Designing a minibinder against mesencephalic astrocyte-derived neurotrophic factor homolog

The target is the mesencephalic astrocyte-derived neurotrophic factor homolog from Protostomia.

Target sequence: MRLILVTFFLCFTYTFGAKVNDETCEVCVKFVRRFENSLEDAAKGNMDKISDAFKKFCLTAKGKDERFCYYVGGLKTSATYIVNELAKPVSWGMPAEKVCEKLKAKDSQICDLKYEKSVDFSTVKFDKLKVKELKKILENWGEVCRGCTEKSEFIRLVKELLPKYEPEAAKKRKDEL

Starting binder: NSAMDAILDALVREAYPYMSEKQKSKLRNLQRQIRNAKKDAEEGDEDAKEFLAYLRRQLEAFLREVLQ

The predicted pose of the binder on its target:
């Protein structure tokens, strides 16, 4: 009997579910929090006004935010319409984390959405970045790799320019540069 | 339930004179959320009932903190 209780107890501790937060459900939690903060007081407590406001809020959503809107039914092109599963708990003032927990229960894809990682220039391994990502780094600095055709050329230019645009990161990486 | 609501009403009356304007704004917001959740809880929404219970606990904790 005690061995059975110990085995059961260990199994129980290994089965606790993942917490829904900014790390485990990043896009949903951040988007819903922004939406809740955008709501006018007149809409609060009215599920229909919140649903309409959400669809309007989705009109300007881009990238992963647009994908989230698609999953919930905030776009005209959406295939699934669970906007009321968002609007109802929002009308009660439920925090974004808990709203997203309920949405995950309806569609597990919702918490699979992640924003593209921002580059941590102090630790990034440039050889693990794609050429498209290296080009975006240069574009954000207002730079162009003229005549570049190989990934190594993009990497070399980013490393050369790093001290100019990211001086603290370059300082931490001086042995590499 | 009516027993918890009576406790909360008494705590609001006791705490209100000590509240800052920021705390009065938080009180109004919590009370609005409780009214909204209570409406759906009375209609049988189980998620609303669970959240209403949470909101009542949050209001009580807030009021007791003001009174410390």
């Amino acid at each position: 009997m005690r061995l059975i209780l110990v085995t059961f107890f260990l199994c129980f501790t290994y089965t606790f579910g993942a917490k829904v937060n900014d790390e485990t459900c990043e896009v949903c939690v951040k988007f819903v929090r922004r939406f809740e903060n955008s709501l006018e007081d007149a809409a609060k407590g009215n599920m229909d006004k919140i649903s309409d406001a959400f669809k309007k809020f989705c009109l300007t959503a881009k990238g992963k935010d647009e994908r989230f809107c698609y999953y919930v039914g905030g776009l005209k092109t959406s295939a699934t319409y669970i906007v009321n599963e968002l609007a109802k708990p929002v009308s009660w003032g439920m925090p974004a984390e808990k709203v997203c927990e309920k949405l995950k229960a309806k569609d597990s894809q919702i918490c699979d959405l992640k924003y593209e990682k921002s580059v941590d220039f102090s630790t990034v391994k440039f050889d693990k970045l794609k050429v498209k990502e290296l080009k975006k780094i240069l574009e954000n600095w207002g730079e162009v790799c003229r005549g570049c055709t190989e990934k190594s050329e993009f990497i070399r230019l980013v490393k050369e320019l790093l001290p100019k645009y990211e001086p603290e990161a370059a300082k931490k990486r001086k042995d590499e540069l | 339930n009516s027993a918890m609501d009576a406790i909360l009403d008494a705590l609001v009356r006791e705490a209100y004179p000590y509240m800052s304007e920021k705390q009065k704004s938080k009180l109004r917001n919590l009370q609005r959320q409780i009214r909204n959740a209570k409406k759906d809880a009375e209609e049988g929404d189980e998620d609303a009932k669970e959240f209403l219970a949470y909101l009542r606990r949050q209001l009580e904790a807030f009021l007791r903190e003001v009174l410390q």

Every complex here is a computed model, and every binding outcome is predicted rather than measured.

With D40V in place, the binder is predicted to fall far short of the starting design, our first running best. In helix 2, D40 lies against the target's W92 and hydrogen-bonds to it. Valine cannot make that bond, which may explain the loss, although the variant has no reliable pose to inspect.

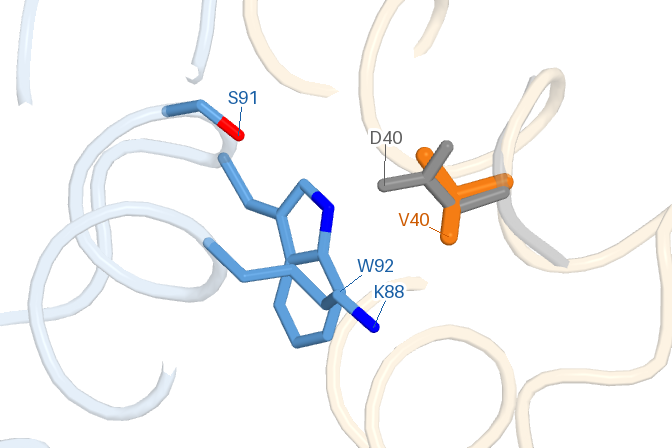
D40V, overlaid on the earlier pose near target K88, S91 and W92, with the old side chain gray, the new one orange and target residues blue. These views use one predicted model apiece and draw its polar contacts as dashes; the description keeps to bonds found in a majority of the models.

Versus the running best, the A37L variant is predicted to be the weaker binder. A37, also in helix 2, rests against target W92. With leucine there, the binder cannot be placed with confidence. A methyl group may be about all that fits so close to the ring.

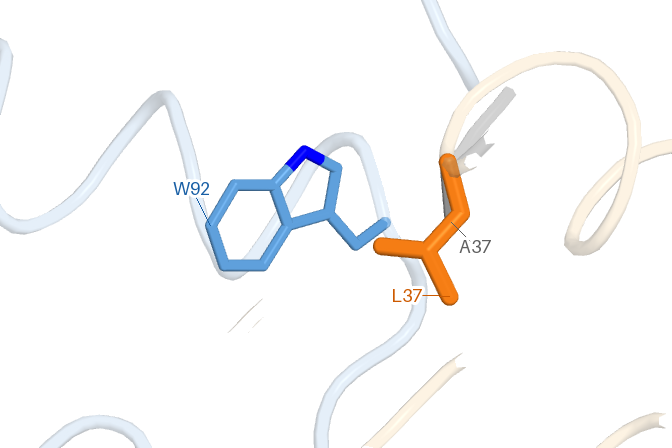
A37L beside target W92.

For A48G, the computed effect on binding is strongly unfavorable. A48 meets target W92 from helix 3, and the glycine variant has no dependable pose. Glycine removes the contacting methyl group and tends to loosen helices, so either effect could be responsible.

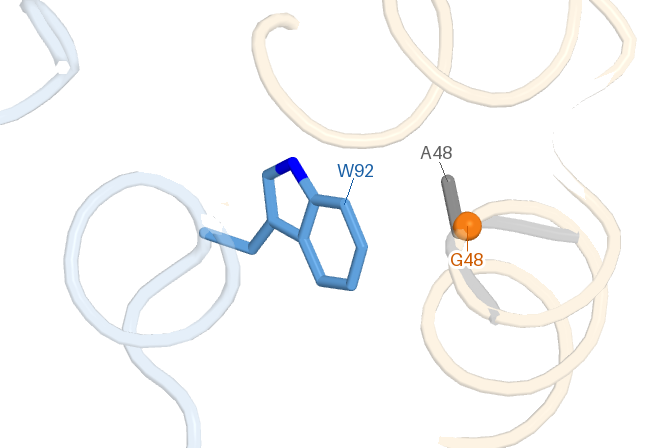
A48G, overlaid on the earlier pose, beside target W92.

With A48V in place, the modelled binder underperforms the running best by a wide margin. Valine puts a branched side chain where alanine touches target W92, and again the binding mode is uncertain. Since both shrinking and enlarging this residue hurt, a close fit seems to matter more than hydrophobicity.

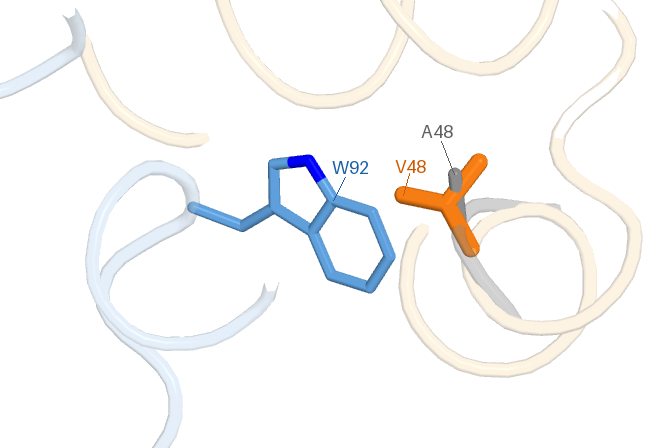
A48V, overlaid on the earlier pose, beside target W92.

Compared with the running best, the A48L variant is expected to bind far more weakly. Leucine suits helices better than glycine or valine does, yet it too gives no convincing complex. Helix stability is therefore unlikely to be the whole explanation, and the space next to target W92 is probably alanine-sized.

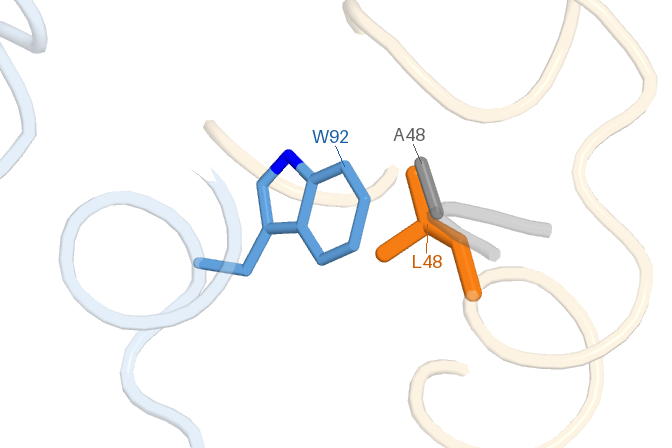
A48L beside target W92.

A53P is predicted to be favorable, and this variant becomes the running best. Neither alanine nor proline at this helix 3 position keeps contact with the target. Elsewhere, binder R32 gains a hydrogen bond to the backbone of target K44, and binder N36 settles against target S91. Proline often bends a helix and might adjust how the binder sits, but no contact at position 53 explains the gain.

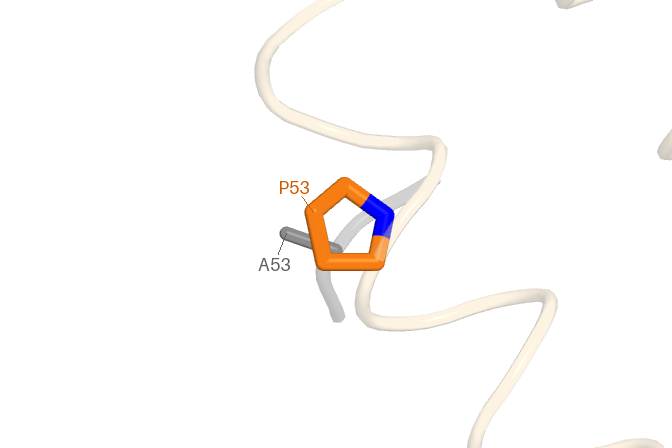
A53P, with no target residue near enough to draw.

With R32P, N36L and A37G together, the binder is predicted to trail the running best badly. All three lie in helix 2. P32 loses arginine's hydrogen bond to the backbone of target K44 and only grazes K44 and G45. L36 trades a hydrogen bond to the backbone of target S91 for packing against G45 and W92, while G37 scarcely reaches W92. Lost bonds, lost packing and a weakened helix are all plausible causes that this variant cannot separate.

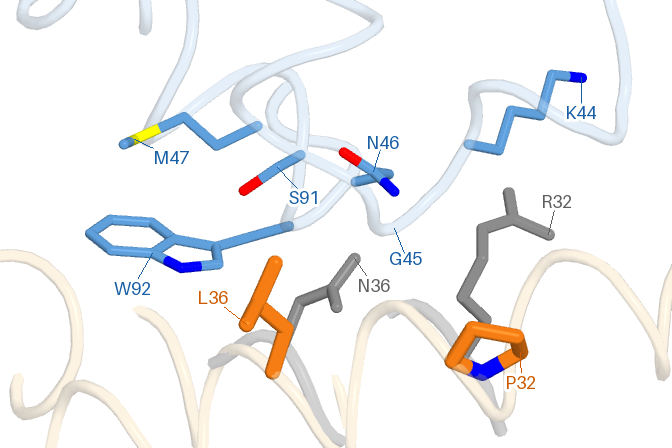
N36L and R32P near target K44, G45, S91 and W92.

Against the running best, the variant with R32W, D45M and D47L is computed to be much the weaker binder. Before the edits, R32 bonds to the backbone of target K44, while D45 in the loop and D47 in helix 3 form salt bridges with target K88 and K102, respectively. Afterwards there is no trustworthy pose. Uncharged side chains cannot make those bridges, a likely cost, though R32W may also contribute.

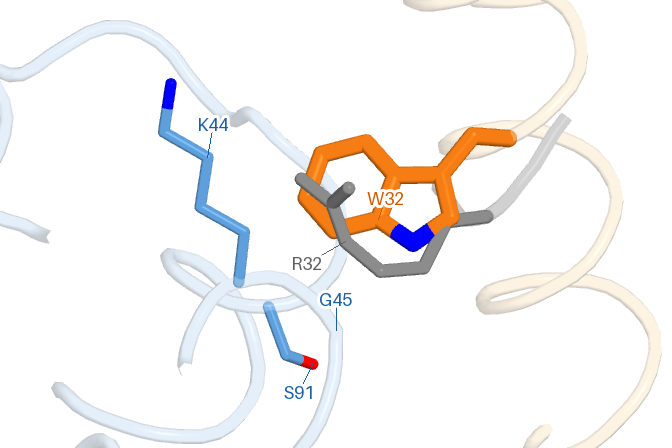
R32W near target K44, G45 and S91.

The predicted effect of N36H is strongly unfavorable. Asparagine touches target S91 and hydrogen-bonds to its backbone. Histidine bonds to target S91 and the G45 backbone, and lies against S91 and W92, while binder R32 no longer has its charge close to target K44. These contacts look reasonable and do not explain the loss.

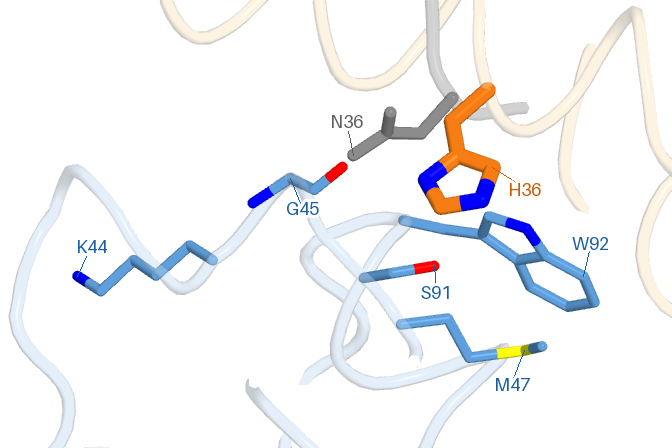
N36H near target K44, G45, M47, S91 and W92.

With D40E, A48F and F51L in place, the binder is expected to do far worse than the running best. All three original residues contact target W92, and F51, in helix 3, also reaches G93 and M94. The variant cannot be positioned reliably. Earlier results at position 48 make the bulky phenylalanine a suspect, but the blame cannot be assigned to one edit.

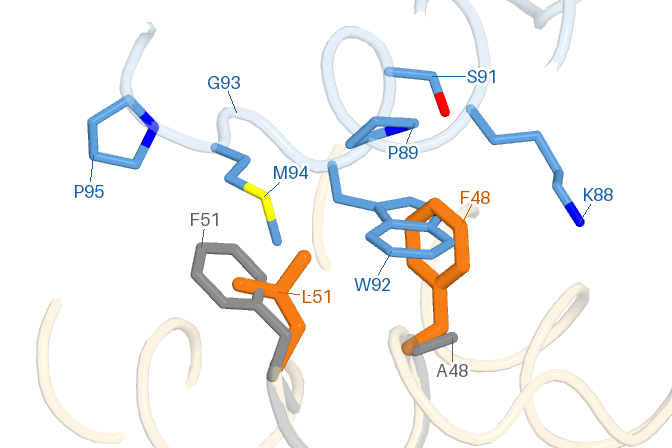
F51L and A48F, overlaid on the earlier pose, near target K88, W92, G93, M94 and P95.

Versus the running best, the N29I variant is predicted to be the stronger binder, so the edit is carried forward with A53P. In helix 2, asparagine only brushes target K44, whereas isoleucine packs against both D41 and K44. Even charged residues have nonpolar carbons, which isoleucine probably covers. Binder N36 also gains a hydrogen bond to the backbone of target G45, and binder L55 reaches W92. Meanwhile, N36 stops packing against S91, and R32 loses both its packing and its close like-charge approach to K44.

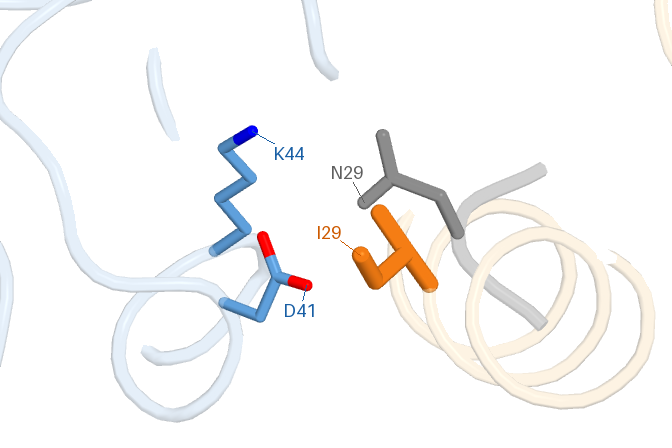
N29I beside target D41 and K44.

For F51V, the modelled effect is strongly unfavorable. Phenylalanine spans target W92, G93, M94 and P95, but valine reaches only W92 and M94. Being hydrophobic is apparently not enough here, since covering this stretch seems to take the breadth of the ring.

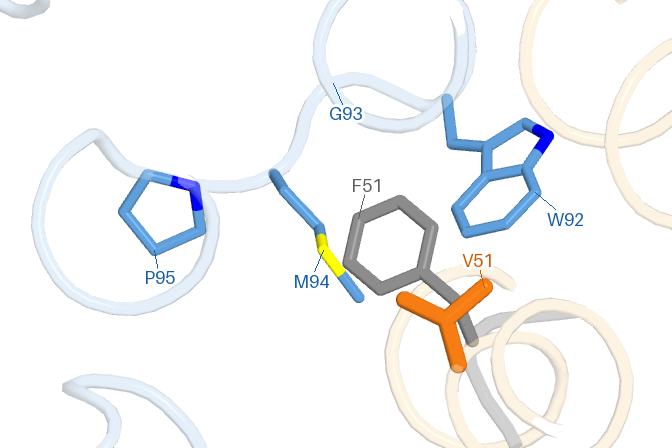
F51V near target W92, G93, M94 and P95.

With D45G in place, the binder is predicted to fall far below the running best. There, the binder's loop aspartate pairs with both K88 and K102 of the target and touches W92, while glycine holds no lasting contact. Binder D40 picks up a salt bridge to K88 but loses its hydrogen bond to W92. Binder N36 also loses its bond to the S91 backbone, and Q33 its contact with G93. This suggests that D45 helps keep the wider interface aligned.

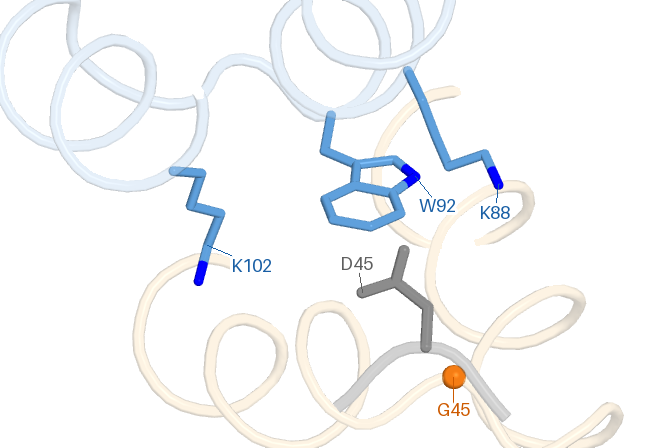
Binder edit D45G near target K88, W92 and K102.

Relative to the running best, the variant with I7Y, F51L and R56Y is expected to bind much more weakly. Position 7 in helix 1 and position 56 in helix 3 make no consistent target contact before or after. L51, like valine, keeps target W92 and M94 but misses G93 and P95. Binder E50 gains a salt bridge with target K98, while binder D45 loses its bridge to K88 and L55 leaves W92. The result fits a need for F51, although the tyrosines could matter too.

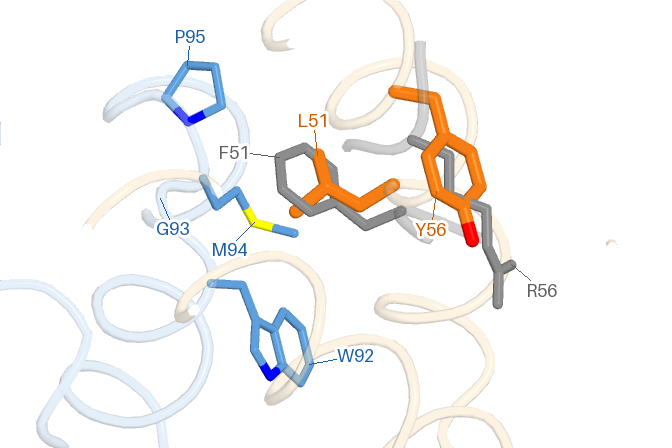
F51L and R56Y, with target W92, G93, M94 and P95.

R32Q is computed to be unfavorable for binding. Glutamine still lies against target G45 but lacks arginine's hydrogen bond to the K44 backbone. Leaving that backbone without its partner is a plausible reason for the decline.

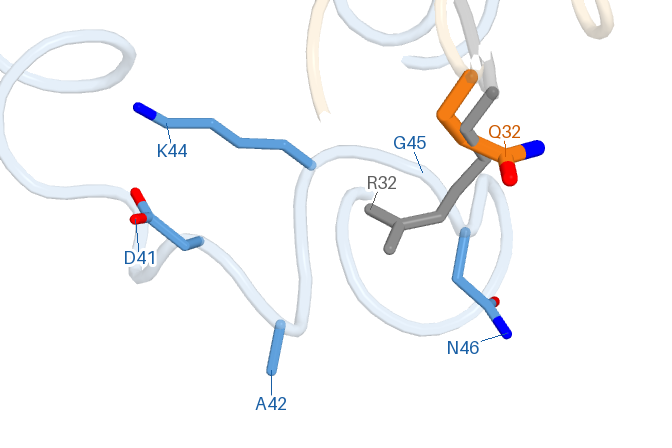
R32Q near target D41, K44, G45 and N46.

With Y16E, R32Q and Q33W in place, the binder is predicted to outbind the running best, and all three edits are kept. Position 16, in helix 1, has no stable target contact either way, and Q32 again gives up the bond to the backbone of target K44. This time W33, in helix 2, bonds to that backbone and packs against K44, while keeping glutamine's contacts with W92 and G93. Tryptophan, with a broad ring and a hydrogen-bond donor, may take over arginine's role, but its effect is not isolated from that of Y16E.

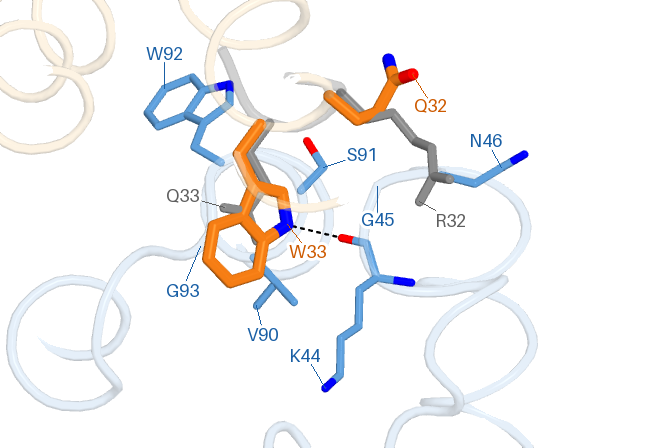
Q33W and R32Q near target K44, G45, W92 and G93.

Versus this new running best, the W33R variant is predicted to be a far weaker binder. Arginine keeps target W92 and G93 but loses both the packing and the hydrogen bond at K44. Hydrogen bonds from binder S25 to target D41 and from binder N36 to the target's G45 backbone also disappear, although N36 regains packing against S91. With glutamine at position 32, tryptophan seems important for holding this side of the interface.

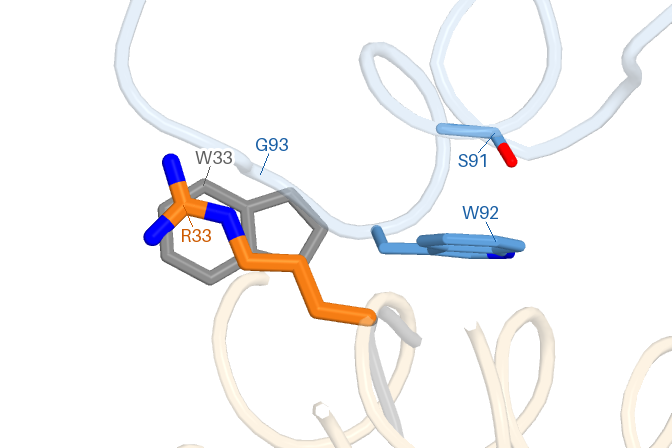
W33R, with the earlier binder overlaid on the new pose, near target S91, W92 and G93.

The best design overall carries Y16E, N29I, R32Q, Q33W and A53P. It is predicted to bind far better than the starting design, with a confidently modelled interface.

Final binder: NSAMDAILDALVREAEPYMSEKQKSKLRILQQWIRNAKKDAEEGDEDAKEFLPYLRRQLEAFLREVLQ

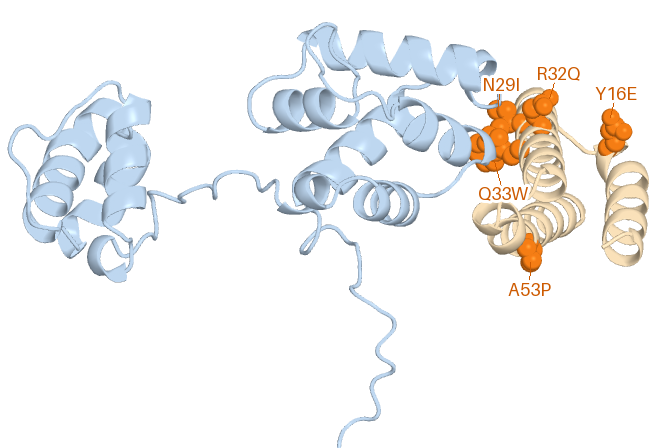
The final complex, with the target pale blue, the binder pale orange and the side chains that differ from the start as orange spheres.

The predictions favor a binder that closely surrounds target W92. That means alanine at binder positions 37 and 48, a hydrogen-bonding aspartate at 40, and phenylalanine at 51 to cover W92 through P95, with L55 alongside. Aspartates at binder positions 45 and 47 complement target K88 and K102, though only D45 is tested alone.

Toward target D41 and K44, the predictions favor nonpolar isoleucine at 29 and a side chain that bonds to the K44 backbone, which in the best design is tryptophan at 33. Binder S25 adds a hydrogen bond to D41, and asparagine at 36 bonds to the target backbone at G45 and S91. Proline at 53 is favored without steady contact of its own. The changes to avoid, by these predictions, are extra bulk at 37 or 48, glycine at 48, smaller side chains at 51, histidine at 36, loss of the aspartates at 40 or 45, and leaving the backbone of target K44 without a partner.